# Side-chain chemistry at the interface between an antibody Fv and a Vibrio helix-turn-helix regulator

A largely helical surface offers few free backbone groups, so a binder must contend with whatever side chains project from it. On this target, a helix-turn-helix transcriptional regulator from Vibrio, those included methionine, leucine and tryptophan interspersed with acidic and basic residues. The problem was to cover the nonpolar groups without stranding the charged ones. All structures and outcomes here were computed, and no binding was measured.

Target sequence: MAVKGNSEIKQEFFRMDDIAKMLGVSVATVKHWRANRNFPKPLKISTRVALFRITDVNDWLEAQHDNFEKA

Starting Fv: VH: QVQLVQSGPEVKKPGASVKVSCKASGYTSTNLFLSWVRQAPGQGLEWLGWISFNSGETNYAQKFQGRVTMTTDTSTSTASMELRSLRSDDTAVYYCARAVVLPLDDPNSTPLISFDPWGQGTLVTVSS VL: DIQMTQSPVSLSASVGDRVTITCRASQSVGYQLNWYQQKPGRAPKLLIYYAILVKTGGPSRFSGRGSETEFSLTISSLQPEDFATYYCQQLQNGYATFGQGTKLEIK

Predicted complex (target, then binder):
């Protein structure tokens, strides 16, 4: 049973499809980032469930911009 | 860190043009986008458009099509926004801001994420 | 052509209060929604991008939620430095639209 209204449960973990949707890119783009741009590795919860920690994705986004933008 | 420093205040009459400049520093990328946003006294934020530093490609808000021209000079790391046929309701603080982009390898897709950082703003006053 | 509507237009609150500001898009913008804070005489400052990501180094008391057309910014325990005007912004297809702003004032 989900509780709503009085507090918000912040979603911390996302599937690859959800990450791609959030960032407005294809799953293929996220896979490309994993292969070529050090996109964070997912956490394997079970043999079939792999999730990305949103704070890792946020840190990666900002680190890519910092490296790209540094003098 | 990217820093954006804008030109000083301008006072203009209706019908004139104004050119506001924005000098970018602290970056190593050739894929720099700058956005222009204005704010009339006591009012909200209004987007004018953006320009790609490297390619010179522009995208203007429909309201300003035909009145605004954005340019860059990569040798001086300076972007400029020119607004023509000024009216009194063009009185505003004009900001430049770096448009943050996703690191895509596809040159046909450059999604913008947010505006960060912003310049200090340039007050343009249009009065008779 | 995407209209962004913020609610409320202004809000009075006390230090320590929990505050929620809403933003509605006239059509879906996915997660391409940002929140900015602006103090008088200063440039806007990015707080939240992609609707839910707090800019690194930003205060943990700020959170964003929502997607598609309905979004909110929550400040969990209001501090004196949080009294400012807040703007939402969509950035879909390379076009930016700002909400009209929400002025947060000390009670």
């Amino acid at each position: 049973m989900a509780v709503k209204g009085n507090s918000e449960i912040k979603q911390e973990f996302f599937r690859m499809d959800d990450i791609a949707k959030m960032l407005g890119v294809s799953v293929a783009t996220v896979k490309h980032w994993r292969a070529n741009r050090n996109f964070p590795k997912p956490l394997k919860i079970s043999t079939r469930v792999a999730l990305f920690r949103i704070t890792d994705v946020n840190d990666w986004l900002e680190a890519q911009h910092d490296n790209f933008e540094k003098a | 860190q990217v820093q954006l420093v804008q030109s000083g205040p301008e006072v203009k009459k209706p019908g004139a043009s104004v050119k506001v400049s924005c000098k970018a520093s602290g970056y190593t990328s050739t894929n720099l986008f700058l956005s222009w946003v204005r704010q009339a006294p006591g009012q909200g934020l209004e987007w004018l458009g953006w320009i790609s530093f490297n390619s010179g490609e522009t995208n203007y808000a429909q309201k300003f099509q035909g009145r605004v021209t954005m340019t860059t000079d990569t040798s001086t790391s300076t972007a400029s926004m020119e607004l023509r046929s000024l009216r009194s309701d063009d009185t505003a603080v004009y900001y430049c801001a770096r448009a943050v982009v996703l690191p895509l390898d596809d040159p046909n897709s450059t999604p913008l994420i947010s505006f960060d950082p912003w310049g200090q703003g340039t007050l343009v006053t249009v009065s008779s | 052509d995407i209209q962004m509507t913020q609610s409320p237009v202004s809000l009075s609150a006390s230090v320590g209060d929990r505050v929620t500001i809403t933003c509605r898009a006239s059509q879906s913008v996915g997660y391409q929604l940002n929140w900015y804070q602006q103090k008088p005489g200063r440039a806007p400052k990015l707080l939240i991008y992609y609707a839910i990501l707090v800019k690194t180094g930003g205060p943990s008391r700020f959170s964003g939620r929502g997607s598609e057309t309905e979004f909110s910014l929550t400040i969990s325990s209001l501090q004196p430095e949080d009294f400012a005007t807040y703007y939402c912004q969509q950035l879909q297809n390379g076009y930016a639209t700002f909400g009209q702003g929400t002025k947060l004032e000390i009670k």

Numbering is sequential along each chain and follows no antibody scheme. Binder residues are marked heavy or light, and unmarked residues belong to the target. Each variant was built on, and compared with, the best design so far, called the incumbent.

## 1. Heavy P103→I and L104→I, light Y31→D and V54→L

Swapped into the starting design, these changes greatly impaired predicted binding. In CDR-H3, heavy P103 had hydrogen-bonded through its backbone to W33 and R37 and rested against R37 and W60, while heavy L104 touched W33. Light Y31 had covered M22, and the backbone of light V54 had bonded to N58. The variant could not be placed reliably on the target, so its contacts offered no explanation, and it was discarded.

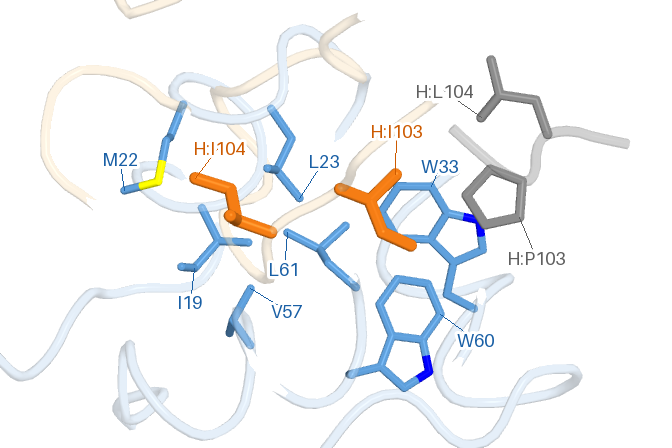
Heavy P103→I and L104→I, laid onto the earlier pose near W33 and W60, with old side chains gray, new ones orange and target residues blue. Each close-up shows one of several predicted models, with close polar atoms joined by dashes; a bond that most other predictions lack is treated as absent in the text.

## 2. Heavy P103→V

In the heavy P103→V variant, the predicted hold on the target was weaker. Again no dependable pose emerged. Proline restricts the backbone, and in this version of the loop it may have helped present the segment to W33, R37 and W60. The starting design remained the incumbent.

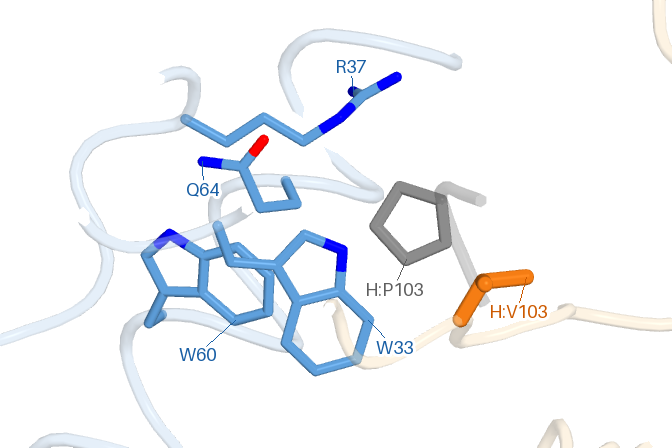
Heavy P103→V, laid onto the earlier pose beside W33, R37, W60 and Q64.

## 3. Light Y95→R

My read on light Y95→R was a probable gain in predicted affinity. Neither side chain at this CDR-L3 position kept a steady contact with the target. Elsewhere, light Y49 gained a hydrogen bond to the N58 backbone and heavy L104 lost its packing on W33. These shifts did not clearly explain the gain, which was presumably indirect. The variant became the incumbent.

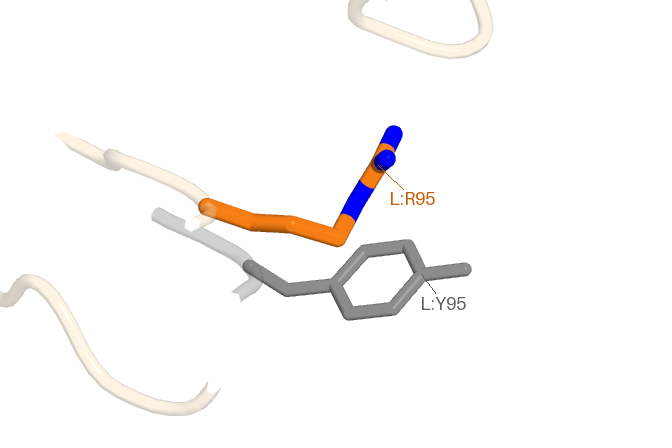
Light Y95→R, with no target residue near enough to be drawn.

## 4. Heavy P111→Q

With heavy P111→Q, predicted binding went up. The CDR-H3 proline had made no lasting contact, whereas glutamine hydrogen-bonded to the backbone of L23. Its flexible side chain carries an amide donor that proline lacks, which plausibly suited this stretch of backbone. Heavy S114 also bonded to H65, light K55 settled against E62, and light R65 paired with E8. The swap was carried forward.

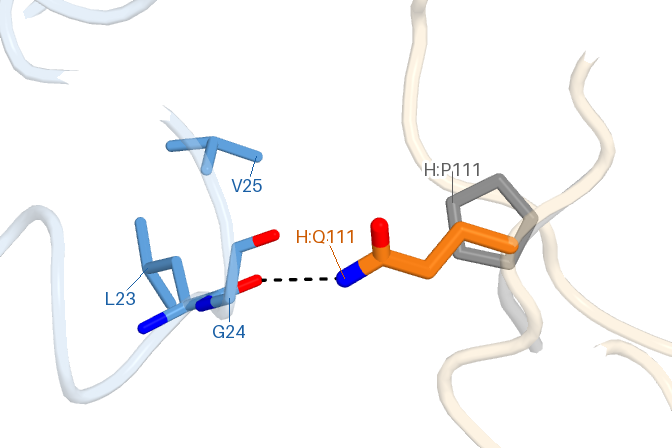
Heavy P111→Q beside L23, G24 and V25.

## 5. Light L53→S

Introduced into the incumbent, light L53→S severely impaired modelled binding. The CDR-L2 leucine had packed against I54 and N58, and serine offered only a hydrogen bond to N58. Light Y49 and light V54 lost their own bonds to N58, and light I52 left M22. The leucine probably seated the whole loop through nonpolar contact that a small hydroxyl side chain could not supply. It was retained.

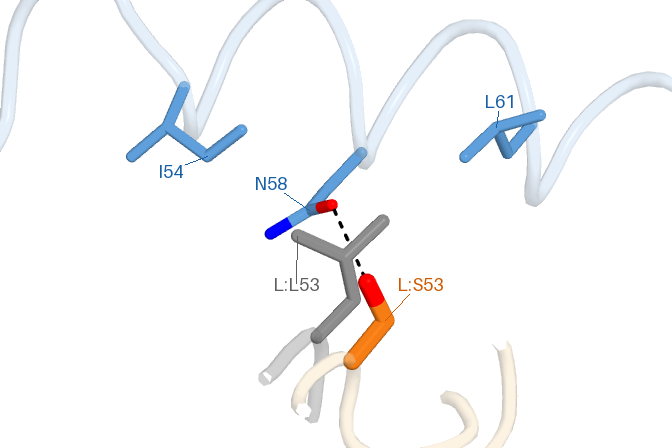
Light L53→S beside I54, N58 and L61.

## 6. Heavy V100→L

In the heavy V100→L variant, the computed hold on the target was essentially unchanged. Both side chains lay against H65, suggesting that valine already supplied enough nonpolar surface there. Heavy R98 gained a salt bridge to E69, while the contacts of heavy S114 with H65 and light K55 with E62 disappeared. The incumbent stood.

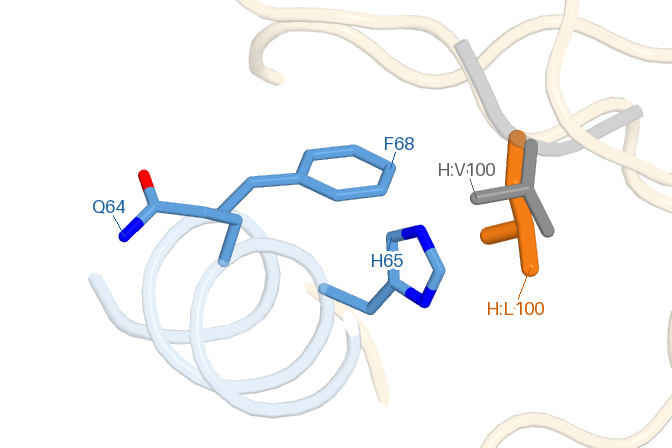
Heavy V100→L beside Q64, H65 and F68.

## 7. Heavy D116→S

I read heavy D116→S as probably making no real difference to predicted affinity. The CDR-H3 aspartate had only grazed H65, and serine made no steady contact, so the charge seemed to contribute little. A new bond from heavy Q111 to the G24 backbone brought no evident benefit, and the swap was not adopted.

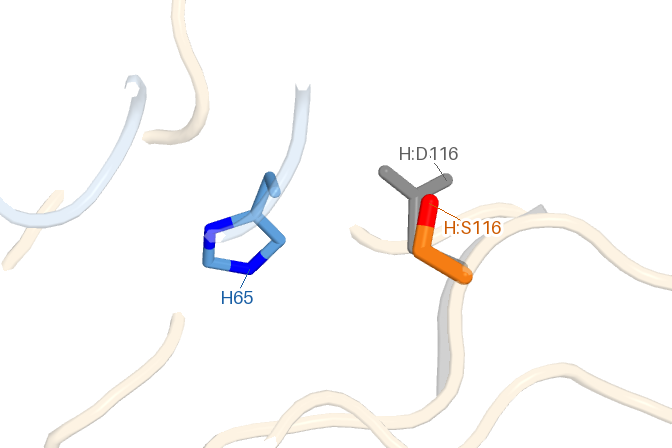
Heavy D116→S near H65.

## 8. Heavy D105→L

With heavy D105→L, predicted binding stayed put. In CDR-H3, the aspartate had hydrogen-bonded to H32 and formed a salt bridge with R37. Leucine gave up those polar links and packed on A28, T29 and H32. Nonpolar contact apparently made up for the lost pairing, as though this patch accepted either chemistry. The incumbent kept its aspartate.

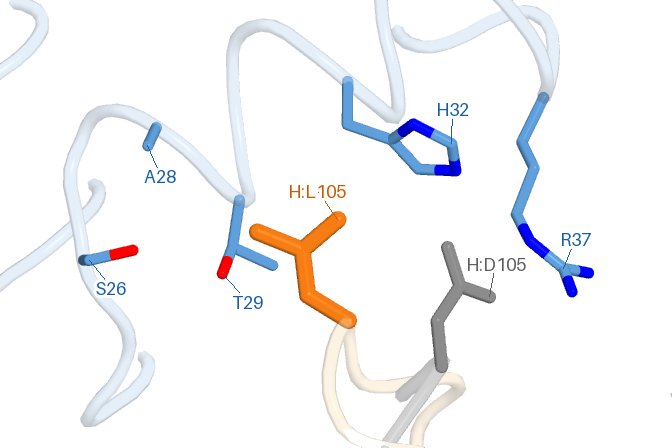
Heavy D105→L beside A28, T29, H32 and R37.

## 9. Heavy V100→E, L104→F and D116→S, light Y31→N

Swapped in together, these changes sharply impaired predicted binding, and the pose shifted. Heavy E100 no longer packed on H65 and placed its negative charge near D66. Heavy F104, like the leucine before it, only brushed the target, and heavy S116 made no steady contact. Light N31 stayed on M22 and added bonds to the backbones of K21 and M22. Repulsion from D66 was a plausible cause, although only heavy D116→S had been tried alone. The variant was rejected.

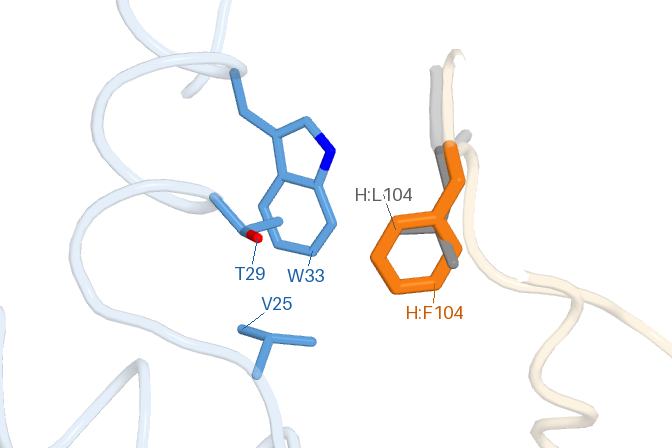
Heavy L104→F near V25, T29 and W33.

## 10. Light T56→R

In the light T56→R variant, the expected hold on the target was about the same. Arginine preserved this CDR-L2 position's backbone bond to E62 and its packing there, but exchanged the threonine's side-chain bond to E62 for a salt bridge with D66. One polar interaction seemed to stand in for the other, and the incumbent was unchanged.

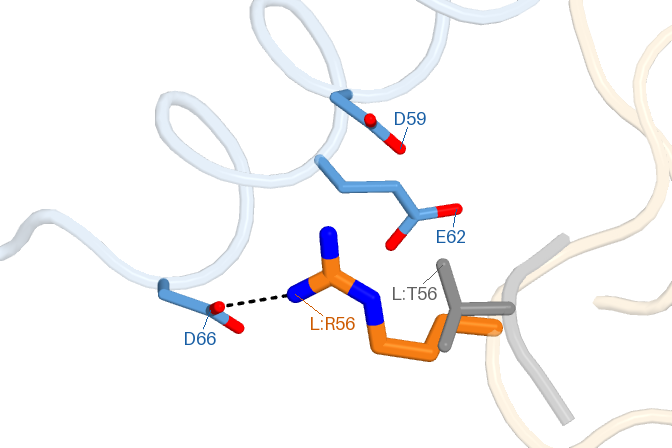
Light T56→R beside D59, E62 and D66.

## 11. Heavy T28→R and L104→W, light I52→N and V54→S

My read on this set was a probable loss in predicted affinity. In CDR-H1, heavy T28 had bonded to the E69 backbone and packed on K70 and A71, whereas arginine engaged only E69. Heavy W104 merely skimmed W33 despite its size. Light N52 lost the isoleucine's packing on M22, and light S54 lost the backbone bond to N58. Loosening of CDR-L2 may have contributed, but the swaps were not separated, and none was kept.

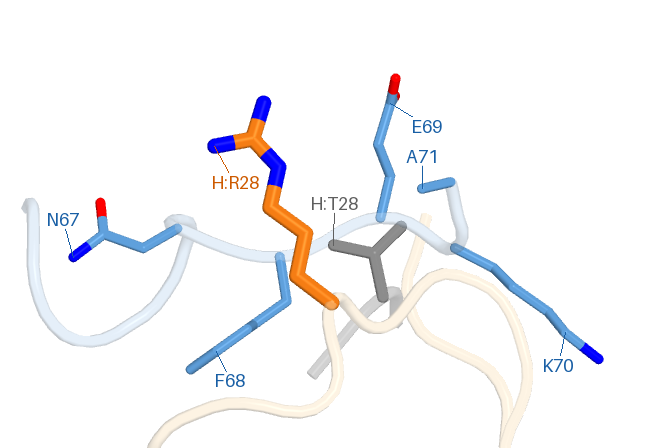
Heavy T28→R beside F68, E69, K70 and A71.

## 12. Light Y50→W

With light Y50→W, modelled binding went down. The CDR-L2 tyrosine had lain across M22, L23 and L61. Tryptophan kept L23 and L61 but traded packing on M22 for a hydrogen bond to its backbone. Neighbouring light Y49 lost its bond to N58 and its packing on L61. The indole probably fitted this nonpolar patch less well than the phenol did, and tyrosine stayed.

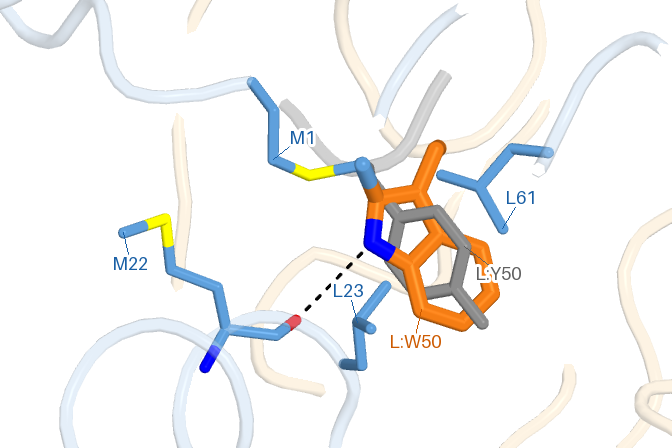
Light Y50→W beside M22, L23 and L61.

## 13. Heavy V100→M, D105→N and S114→K, light Y50→H

Placed in the incumbent, these swaps impaired predicted binding. Heavy M100 still packed on H65, and heavy N105 kept H32 but lost the salt bridge to R37. Heavy K114 exchanged the serine's bond to H65 for a salt bridge with E62. Light H50 bonded to the M22 backbone, as tryptophan had, but packed only on L23. Poorer coverage of the nonpolar patch would fit both replacements of light Y50, though the other swaps here may have shared responsibility. The incumbent remained.

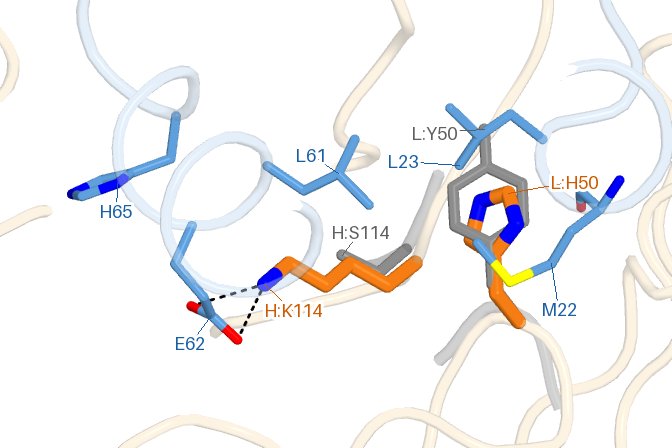
Light Y50→H and heavy S114→K near M22, L23, L61, E62 and H65.

## 14. Heavy I113→M and D116→E, light L53→Y and T56→A

In this variant, the predicted hold on the target was much weaker, and the pose moved. Heavy M113 packed on L61 and H65, which isoleucine had only grazed, while heavy E116 remained marginal. Light Y53 kept I54 and N58 and also reached L61, and light A56 lost the side-chain bond to E62. As with serine at light position 53, light I52 left M22 and light V54 lost its bond to N58. That recurrence hinted that leucine's size mattered, without isolating it. The set was discarded.

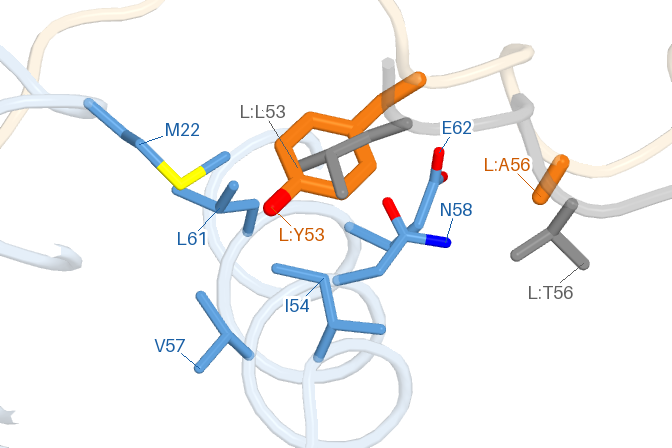
Light L53→Y and T56→A beside I54, N58, L61 and E62.

## 15. Heavy P103→V and D105→L, light Q32→H and T56→R

I read this combination as a probable gain in predicted affinity, and it became the incumbent. Heavy V103 left the proline's place against W33, R37, W60 and Q64 to pack on F68, with its backbone bonded to R37. The heavy L104 backbone took over the bond to W33, and heavy L102 reached L61. Heavy L105 packed on T29 and H32, and light R56 paired with D66, as each had done alone. In CDR-L1, light H32 grazed L23 and G24, where glutamine had made no steady contact.

No single swap could be credited. Heavy D105→L and light T56→R had each been neutral, light Q32→H was never tried alone, and heavy P103→V had been unfavorable in the starting design. The effect of the valine therefore seemed to depend on its surroundings.

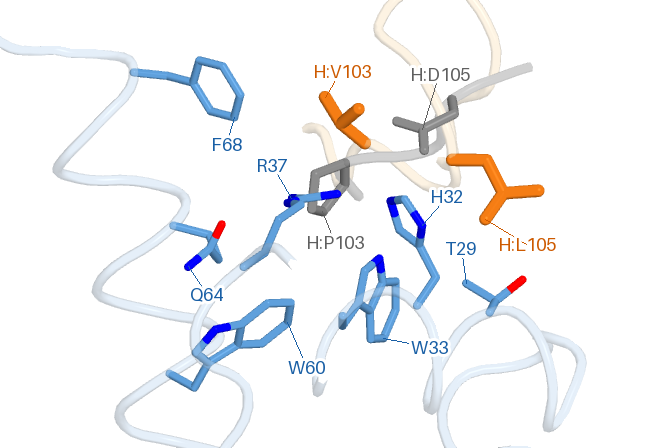
Heavy P103→V and D105→L beside T29, H32, W33, R37 and F68.

## 16. Heavy G26→K, T28→Y and R98→F, light R56→I

With these swaps, computed binding went down. Heavy T28 had bonded to the backbones of F68 and K70 and packed on K70 and A71, but tyrosine made only glancing contact. Heavy K26, like the glycine, stayed peripheral. Heavy F98 packed on F68 at the cost of the salt bridge to E69, and light I56 kept E62 but could not pair with D66. Removing positive charge opposite this acidic stretch was one plausible cause among several. The incumbent stood.

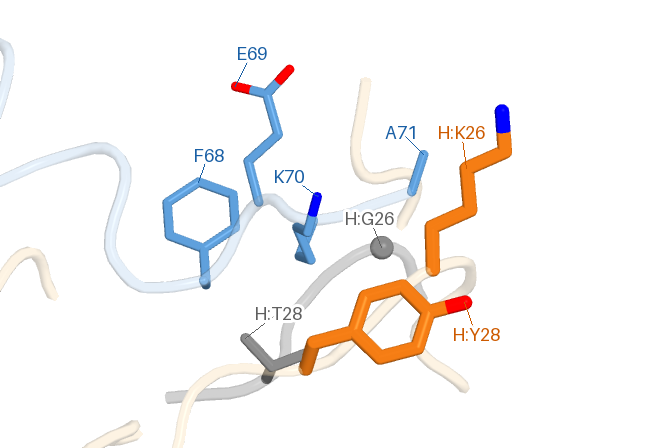
Heavy T28→Y and G26→K near F68, E69, K70 and A71.

## What the predictions favored on this target

The best design overall was variant 15, which carried heavy P103→V, D105→L and P111→Q with light Q32→H, T56→R and Y95→R. It was predicted to bind far better than the starting design, although its modelled interface was only moderately certain.

Final Fv: VH: QVQLVQSGPEVKKPGASVKVSCKASGYTSTNLFLSWVRQAPGQGLEWLGWISFNSGETNYAQKFQGRVTMTTDTSTSTASMELRSLRSDDTAVYYCARAVVLVLLDPNSTQLISFDPWGQGTLVTVSS VL: DIQMTQSPVSLSASVGDRVTITCRASQSVGYHLNWYQQKPGRAPKLLIYYAILVKRGGPSRFSGRGSETEFSLTISSLQPEDFATYYCQQLQNGRATFGQGTKLEIK

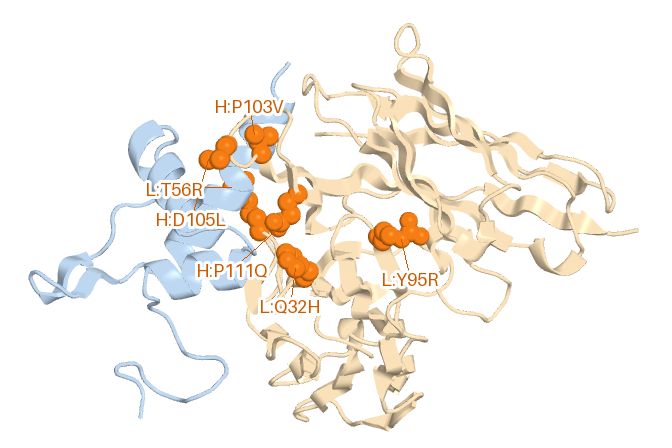
The final complex, with the target pale blue, the binder pale orange and side chains that differ from the start as orange spheres.

The predictions favored close-fitting nonpolar contact around CDR-L2, with tyrosine at light 50 over L23 and L61, leucine at light 53 against I54, and light Y31 and light I52 on M22. Light Y49 and the light V54 backbone bonded to N58 alongside them. In CDR-H3, the favored design placed aliphatic side chains at heavy 100, 102, 103 and 105 against H65, W33, W60, F68 and H32, leaving the backbone to bond with W33 and R37.

Around those contacts, the predictions favored glutamine at heavy 111 facing the L23 backbone and, for unclear reasons, arginine at light 95. The best design also kept a small polar threonine at heavy 28 against the target's tail, and arginines at heavy 98 and light 56 opposite E69 and D66, though the latter brought no gain alone.

The clearest swaps to avoid were serine at light 53 and tryptophan at light 50, both of which gained a hydrogen bond while losing packing. On the weaker evidence of combined swaps, the predictions also disfavored an acid near D66, bulky residues at heavy 28 or light 53, and loss of the positive charges facing the acidic helix.